The target is a cupredoxin domain-containing protein from an Acetobacteraceae bacterium: MGRTHRALPGSAAAFLIATAAWFLGPCARSEVAPSYSITVRLSNFAFTPDRLLLRADLPVRLHLVNDSRGGHNFSAPALFAASTFPNGAPPPEGEVDVRSGQAVDVVFVPRVPGTYKVRCTHFLHTFFGMTGSVVVEGPSR

The starting binder is a nanobody: QVQLQESGGGLVQPGGSLRLSCAASGSTFPIILMGWYRQPPGKQREWVATIAITRYIFYADSVKGRFAISRDNAKNTVYLQMNDLKPEDTAVYYCNAKTKKAKSWGQGTQVTVSS

Structure prediction before any mutation:
């Protein structure tokens, strides 16, 4: 009894790789972790400490705390202009507002060595001596 | 990745002037800081000047009053006008660009100040 079936030219089994597109959520950005932190307390007419030491090319967390009754800010437009902000945008106008009872973090990388002025721009606060300085040392190699 | 192309180096007599240019291309982020560094013969690279995208300007003490940095943000180009050049300004000058994510260097251009 003869065999009678030739294999049909099969349609190649569809090599449809069902690439389920893994819809990754919004791309999680790599966040740059700070290498160190500095806490500054904002009070009526004072930053405490009023002199900060930062290192060029080293990510820093600036922790600003206002446990006073008045609103304050940390204004350092030249410092922030000379910095990069890997995790976000620079403070608008180089100023960080800190409301009464608020704490605010700024993570940034200072890039240019030098001495930078800091002041509170609230009405008359600079005039009454709410000023400070930031020293950026470097370069780090 | 940012690519930097310097130009304008050369030989000049003491008291002379040169203008360096550096064009950046290939950046996917705003270039926050552009600047110049130099490496004198047998010495480490040293900072010269920086200009921020906001146009804040910073100089090393050794060049204040003699050098002027500027930038054209539309062209991603930084310039260094060097006036009253001295023999100690002899170096390879490097362009630098910093974005929020990365730093880039040019290949360098030679400046020689000699009588």
């Amino acid at each position: 009894m003869g065999r009678t079936h030739r294999a049909l030219p099969g349609s190649a089994a569809a090599f449809l790789i069902a690439t389920a597109a893994w819809f990754l959520g919004p791309c999680a950005r790599s966040e740059v972790a700070p290498s160190y932190s500095i806490t500054v307390r904002l009070s009526n007419f004072a930053f405490t400490p009023d002199r900060l030491l930062l290192r060029a090319d080293l990510p820093v967390r600036l922790h600003l705390v206002n446990d006073s009754r008045g609103g304050h800010n940390f204004s350092a437009p030249a410092l922030f202009a000379a910095s990069t902000f890997p995790n976000g945008a620079p403070p608008p106008e180089g100023e960080v507002d800190v409301r009464s009872g608020q704490a605010v973090d700024v993570v940034f990388v200072p890039r240019v060595p030098g001495t930078y002025k800091v002041r509170c721009t609230h009405f008359l606060h600079t005039f009454f001596g709410m000023t400070g300085s930031v020293v950026v040392e470097g370069p780090s190699r | 990745q940012v690519q930097l192309q310097e130009s304008g180096g050369g030989l000049v007599q003491p008291g002379g002037s040169l203008r360096l240019s550096c064009a950046a291309s290939g950046s996917t982020f705003p270039i926050i800081l552009m600047g110049w560094y130099r490496q004198p013969p047998g010495k480490q690279r040293e900072w010269v000047a920086t200009i921020a995208i906001t146009r804040y300007i910073f100089y090393a003490d050794s060049v204040k009053g003699r050098f002027a940095i500027s930038r054209d943000n539309a062209k991603n180009t930084v310039y260094l006008q060097m006036n009253d050049l001295k023999p100690e300004d002899t170096a390879v000058y490097y362009c630098n660009a910093k974005t929020k994510k990365a730093k880039s260097w040019g290949q360098g251009t030679q400046v020689t100040v000699s009588s």

Residues are numbered sequentially along each chain, without an antibody numbering scheme. The site includes the target's helical P77, A78, A81 and A82, its loop residues T84, R111 and V112, and Y116 on a strand. The binder meets it with I32 and L33 of CDR1, T50, A52, Y56 and F58 of CDR2, K98 and K103 of CDR3, and framework W47.

All structures and substitution effects here come from computational prediction, not from experiment. Each mutant is compared with the parent sequence, meaning the best design up to that point.

What happens with K98R, in the binder's CDR3?

Prediction: The effect is positive. K98 packs against the target's R111. Arginine keeps that contact and, despite the like charge nearby, adds a salt bridge to target D57 and a hydrogen bond to the backbone of target R141. Binder Y37 and F58 also gain contacts with target S140 and A78, respectively, while binder K103 is no longer close to R111. These changes plausibly outweigh the repulsion, and K98R enters the parent sequence.

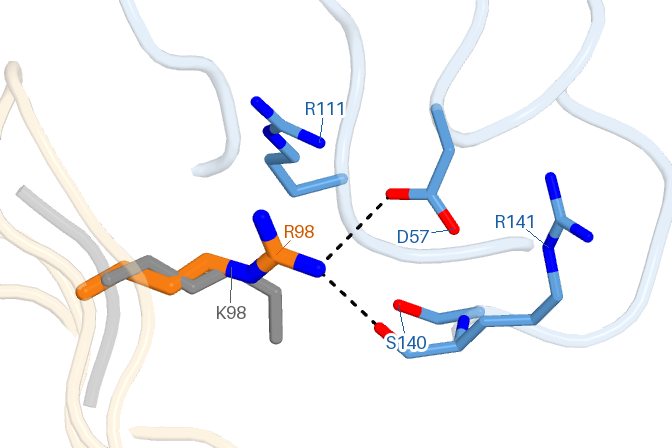
K98R with target D57, R111, S140 and R141; close-ups show the old side chain in gray, the new one in orange and target residues in blue. In every panel, a dashed line is a polar contact in that particular model; a bond that most other predictions lack is treated as absent in the text.

How does Y56I fare in CDR2?

Prediction: The effect is strongly negative. Tyrosine lies across the target's P77, A78 and A81, whereas isoleucine touches only A81. The binder's new contacts with target S140 and R141 through Y37 and R98 also go. A short, branched side chain seems unable to cover this stretch of helix.

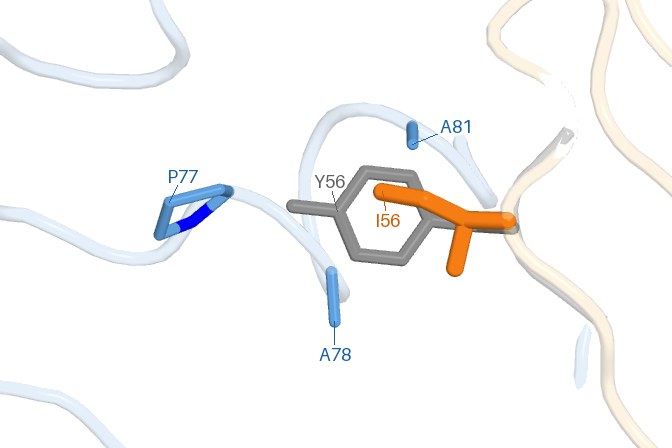
Y56I with target P77, A78 and A81.

What about A52I, in the same loop?

Prediction: The effect is negative by a wide margin. Alanine packs against target A81, but with isoleucine the binder cannot be placed reliably. There may be too little room here for a larger side chain.

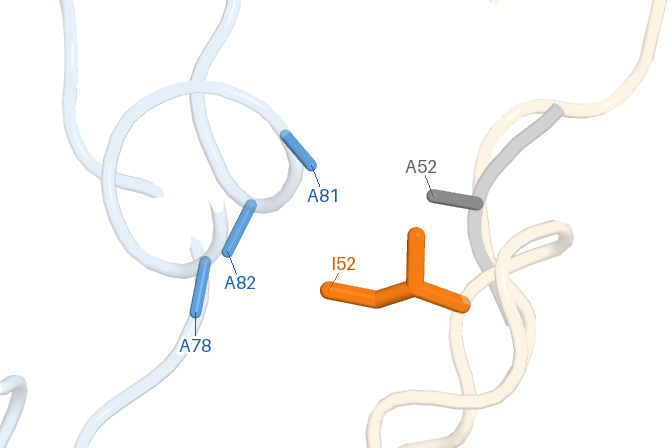
A52I with target A78, A81 and A82.

What does L33Y do in CDR1?

Prediction: It has a large negative effect. Leucine contacts the target's A82 and R111, and the mutant has no dependable binding arrangement. A rigid aromatic ring may fit poorly in the space leucine fills.

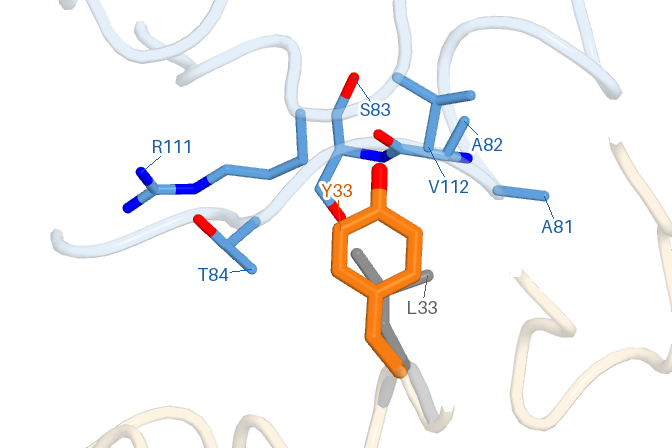
L33Y laid onto the parent's pose, with target A81, A82, S83, T84, R111 and V112.

How does the design respond to K100W in CDR3?

Prediction: The effect is sharply negative. Lysine only grazes the target's F85 and P86, yet tryptophan leaves the whole complex uncertain. Such light contacts do not explain the size of the loss.

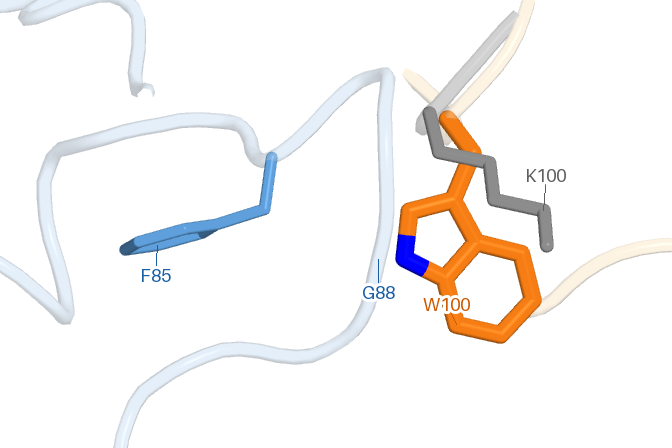
K100W laid onto the parent's pose, with target F85 and G88.

What follows from Y56V, back in CDR2?

Prediction: A strongly negative effect follows. In place of tyrosine's packing on target P77, A78 and A81, there is no well-defined complex. Valine is shorter than isoleucine and probably also lacks the reach.

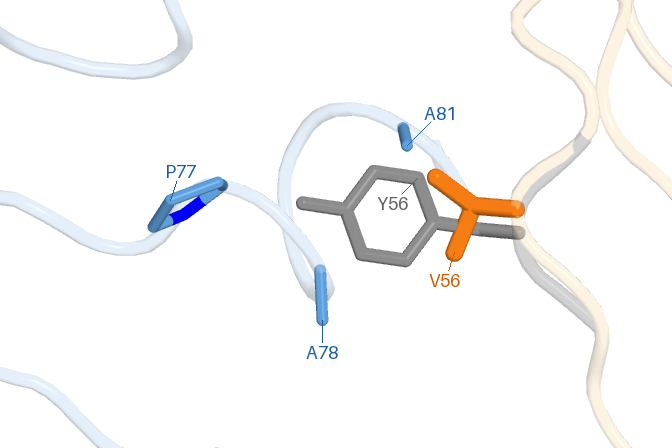
Y56V with target P77, A78 and A81.

What is the effect of F58E, two residues along?

Prediction: It is heavily negative. Phenylalanine packs against the target's A78, A82, V112 and Y116, a largely nonpolar patch that likely disfavors a buried charge. The mutant docks differently, with glutamate contacting target S43, F45, S68 and H72 and hydrogen bonding to S68, H72 and the backbone of N44 and F45. Those bonds belong to another pose and do not make up for the original one.

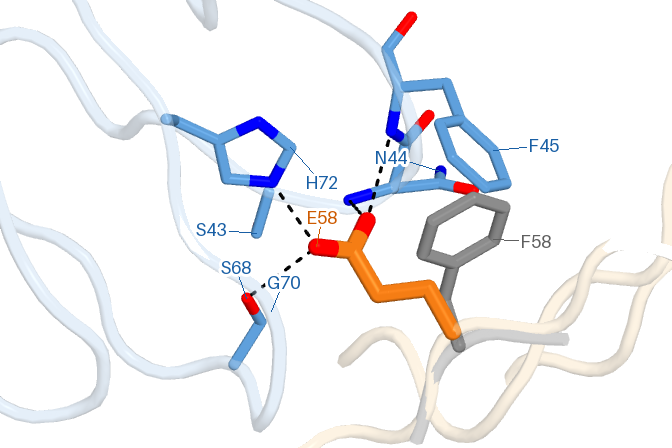
F58E with the old binder laid onto the new pose, showing target S43, N44, F45, S68, G70 and H72.

Where does Y56F leave the design?

Prediction: The effect is neutral. Phenylalanine covers target P77, A78 and A81 just as tyrosine does, suggesting that the ring does the work and the hydroxyl is dispensable. The parent sequence keeps Y56.

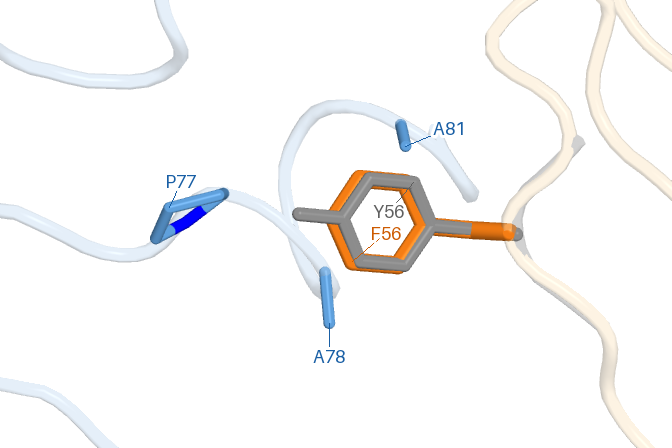
Y56F with target P77, A78 and A81.

And the reverse exchange at a nearby position, F58Y?

Prediction: Here the effect is strongly negative. Adding a hydroxyl to the ring that sits among target A78, A82, V112 and Y116 leaves the binder without a reliable placement. The hydroxyl may lack space or a hydrogen-bonding partner there.

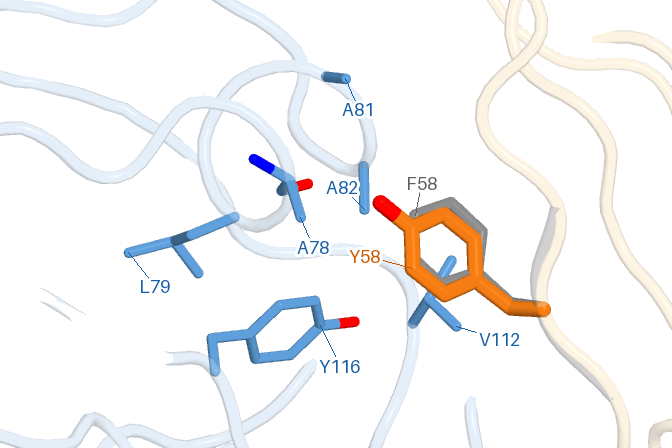
F58Y laid onto the parent's pose, with target A78, L79, A81, A82, V112 and Y116.

How does Y56L compare with the parent sequence?

Prediction: Its effect is large and negative. Leucine keeps tyrosine's contacts with target A78 and A81 but misses P77, and binder F58 loses its contact with A78. Being hydrophobic is apparently not enough at this position.

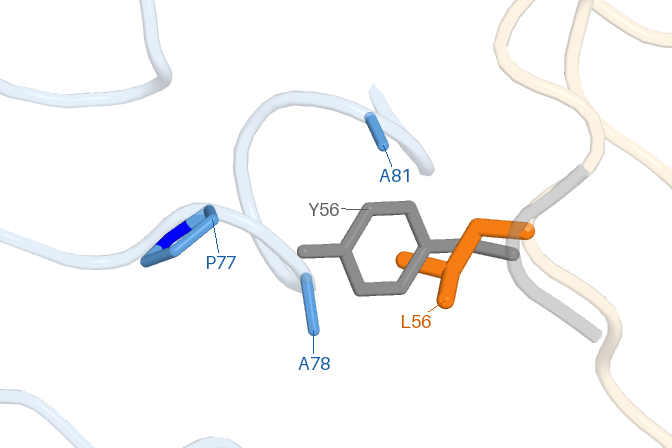
Y56L with target P77, A78 and A81.

What changes with Y56M?

Prediction: The effect is negative, though less so than with the branched side chains. Methionine reaches target P77, A78 and A81, so the contact partners alone do not explain the decline. A flexible chain may pack less well against the helix than a flat ring.

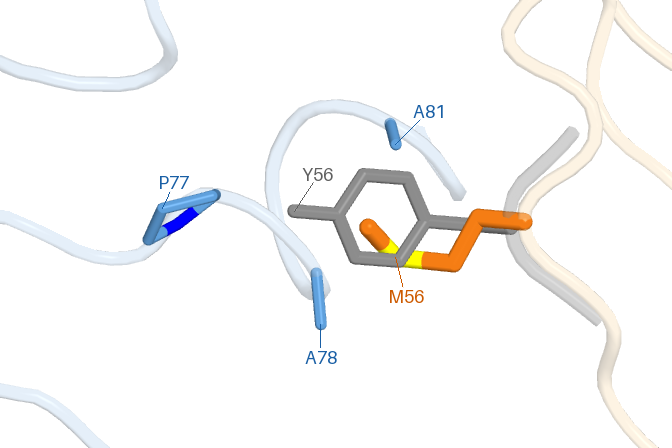
Y56M with target P77, A78 and A81.

What comes of R98I in CDR3?

Prediction: The effect is positive. Isoleucine still packs against target R111, but gives up arginine's salt bridge to D57 and hydrogen bond to R141. Binder K103 takes over the D57 salt bridge while losing its own bond to the R141 backbone, and binder Y37 leaves target S140. The likely gain is nonpolar packing on R111 without a positive charge at position 98. The parent sequence now carries I98.

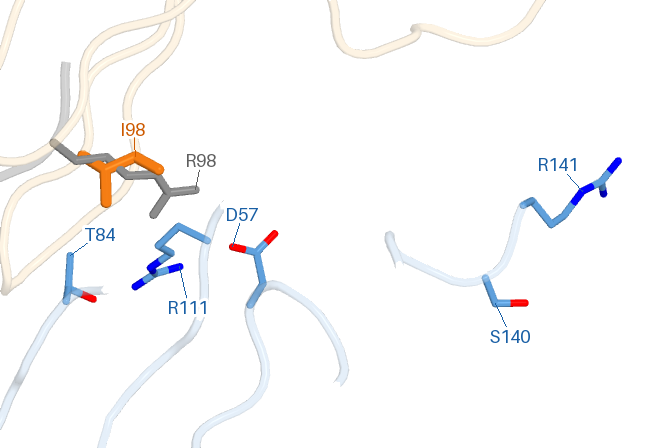
R98I with target D57, T84, R111, S140 and R141.

How does F58N in CDR2 perform?

Prediction: The effect is deeply negative. Phenylalanine's packing on target A78, A82, V112 and Y116 gives way to an uncertain complex. Like glutamate and tyrosine, asparagine brings a polar group to a patch that appears to prefer none.

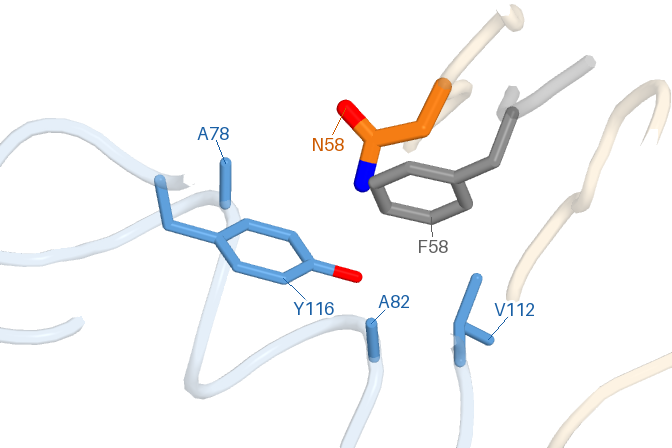
F58N with target A78, A82, V112 and Y116.

What does T54W do in that loop?

Prediction: It has a negative effect. Threonine just brushes target A81, and tryptophan makes no consistent contact with the target. The extra bulk adds no packing, though the contacts leave the reason for the decline unclear.

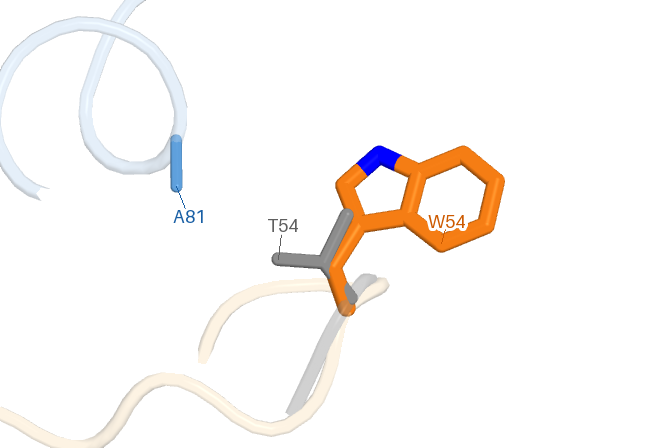
T54W with target A81.

What happens with I98G in CDR3?

Prediction: The effect is strongly negative. Isoleucine rests on target R111, while glycine holds no lasting contact. Lysine, arginine and isoleucine all pack there, so an uncharged residue probably helps only if it preserves that packing. Glycine may also loosen the loop.

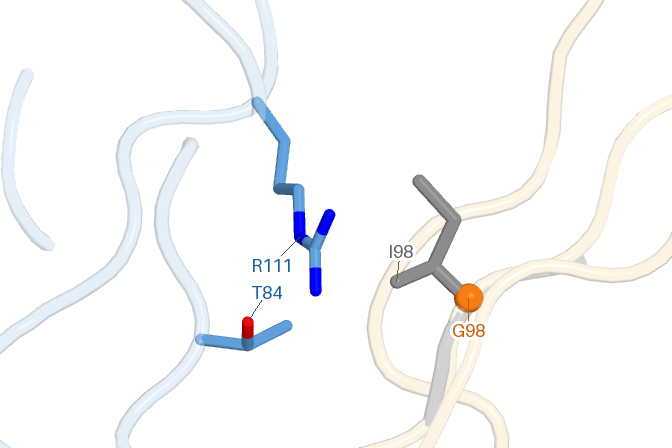
I98G with target T84 and R111.

How does L33D fare in CDR1?

Prediction: A large negative effect results. Aspartate could in principle pair with target R111, but no trustworthy complex emerges. Together with L33Y, this suggests that leucine's shape and nonpolar surface suit the space by target A82 and R111.

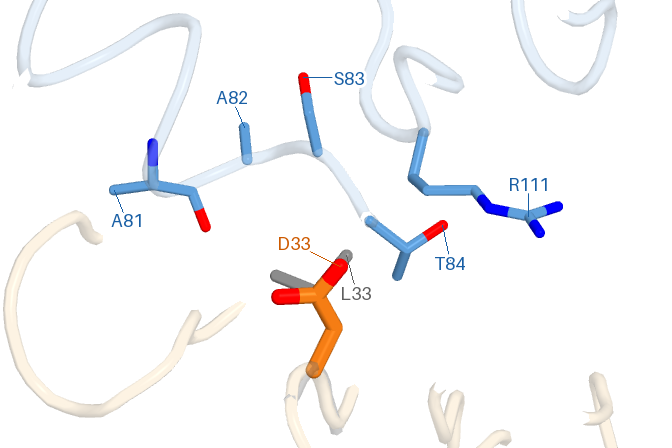
L33D laid onto the parent's pose, with target A81, A82, S83, T84 and R111.

What is the effect of T50I in CDR2?

Prediction: It is negative. Threonine and isoleucine both pack against target V112, so the contacts offer no clear explanation. The parent sequence keeps T50.

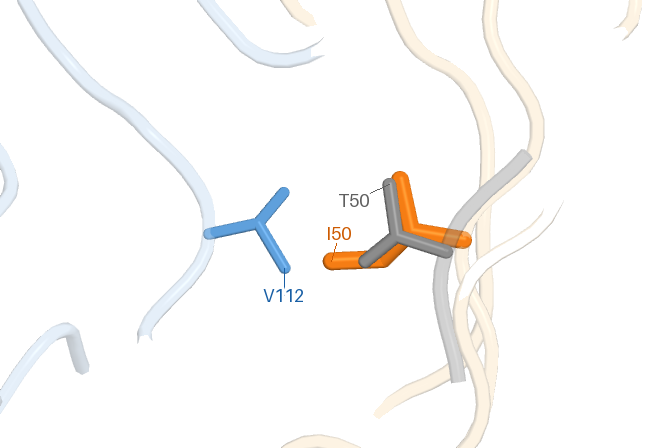
T50I with target V112.

The best design overall differs from the start only by K98I, reached by way of arginine, and its interface is predicted with confidence: QVQLQESGGGLVQPGGSLRLSCAASGSTFPIILMGWYRQPPGKQREWVATIAITRYIFYADSVKGRFAISRDNAKNTVYLQMNDLKPEDTAVYYCNAITKKAKSWGQGTQVTVSS

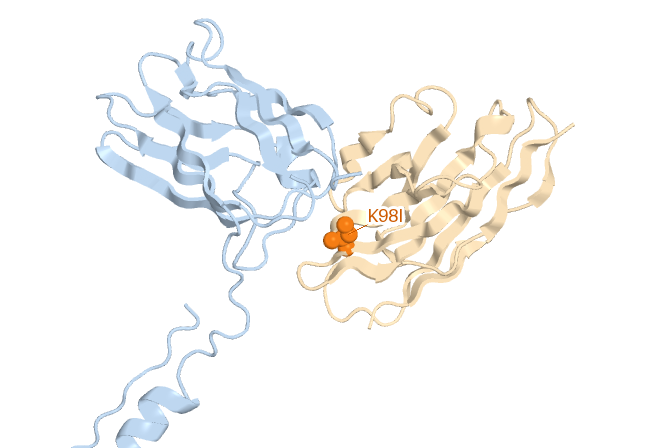
The final complex, with the target in pale blue, the binder in pale orange and the side chain that differs from the start as orange spheres.

For this target, the predictions favor a closely fitted, mostly nonpolar binder surface. Position 56 needs an aromatic ring, tyrosine or phenylalanine, across the target's P77, A78 and A81. Position 58 does best with phenylalanine against target A78, A82, V112 and Y116, and position 33 with leucine against target A82 and R111. At position 98, isoleucine is preferred for packing on R111, with binder K103 supplying the salt bridge to target D57. Binder I32 on target T84, and W47 and T50 on target V112, round out the main contacts.

The predictions argue against polar groups at binder position 58, branched aliphatic residues or methionine at 56, tyrosine or aspartate at 33, and glycine at 98. They also discourage adding bulk at 50, 52, 54 and 100, where each larger hydrophobic residue tried is expected to weaken the design.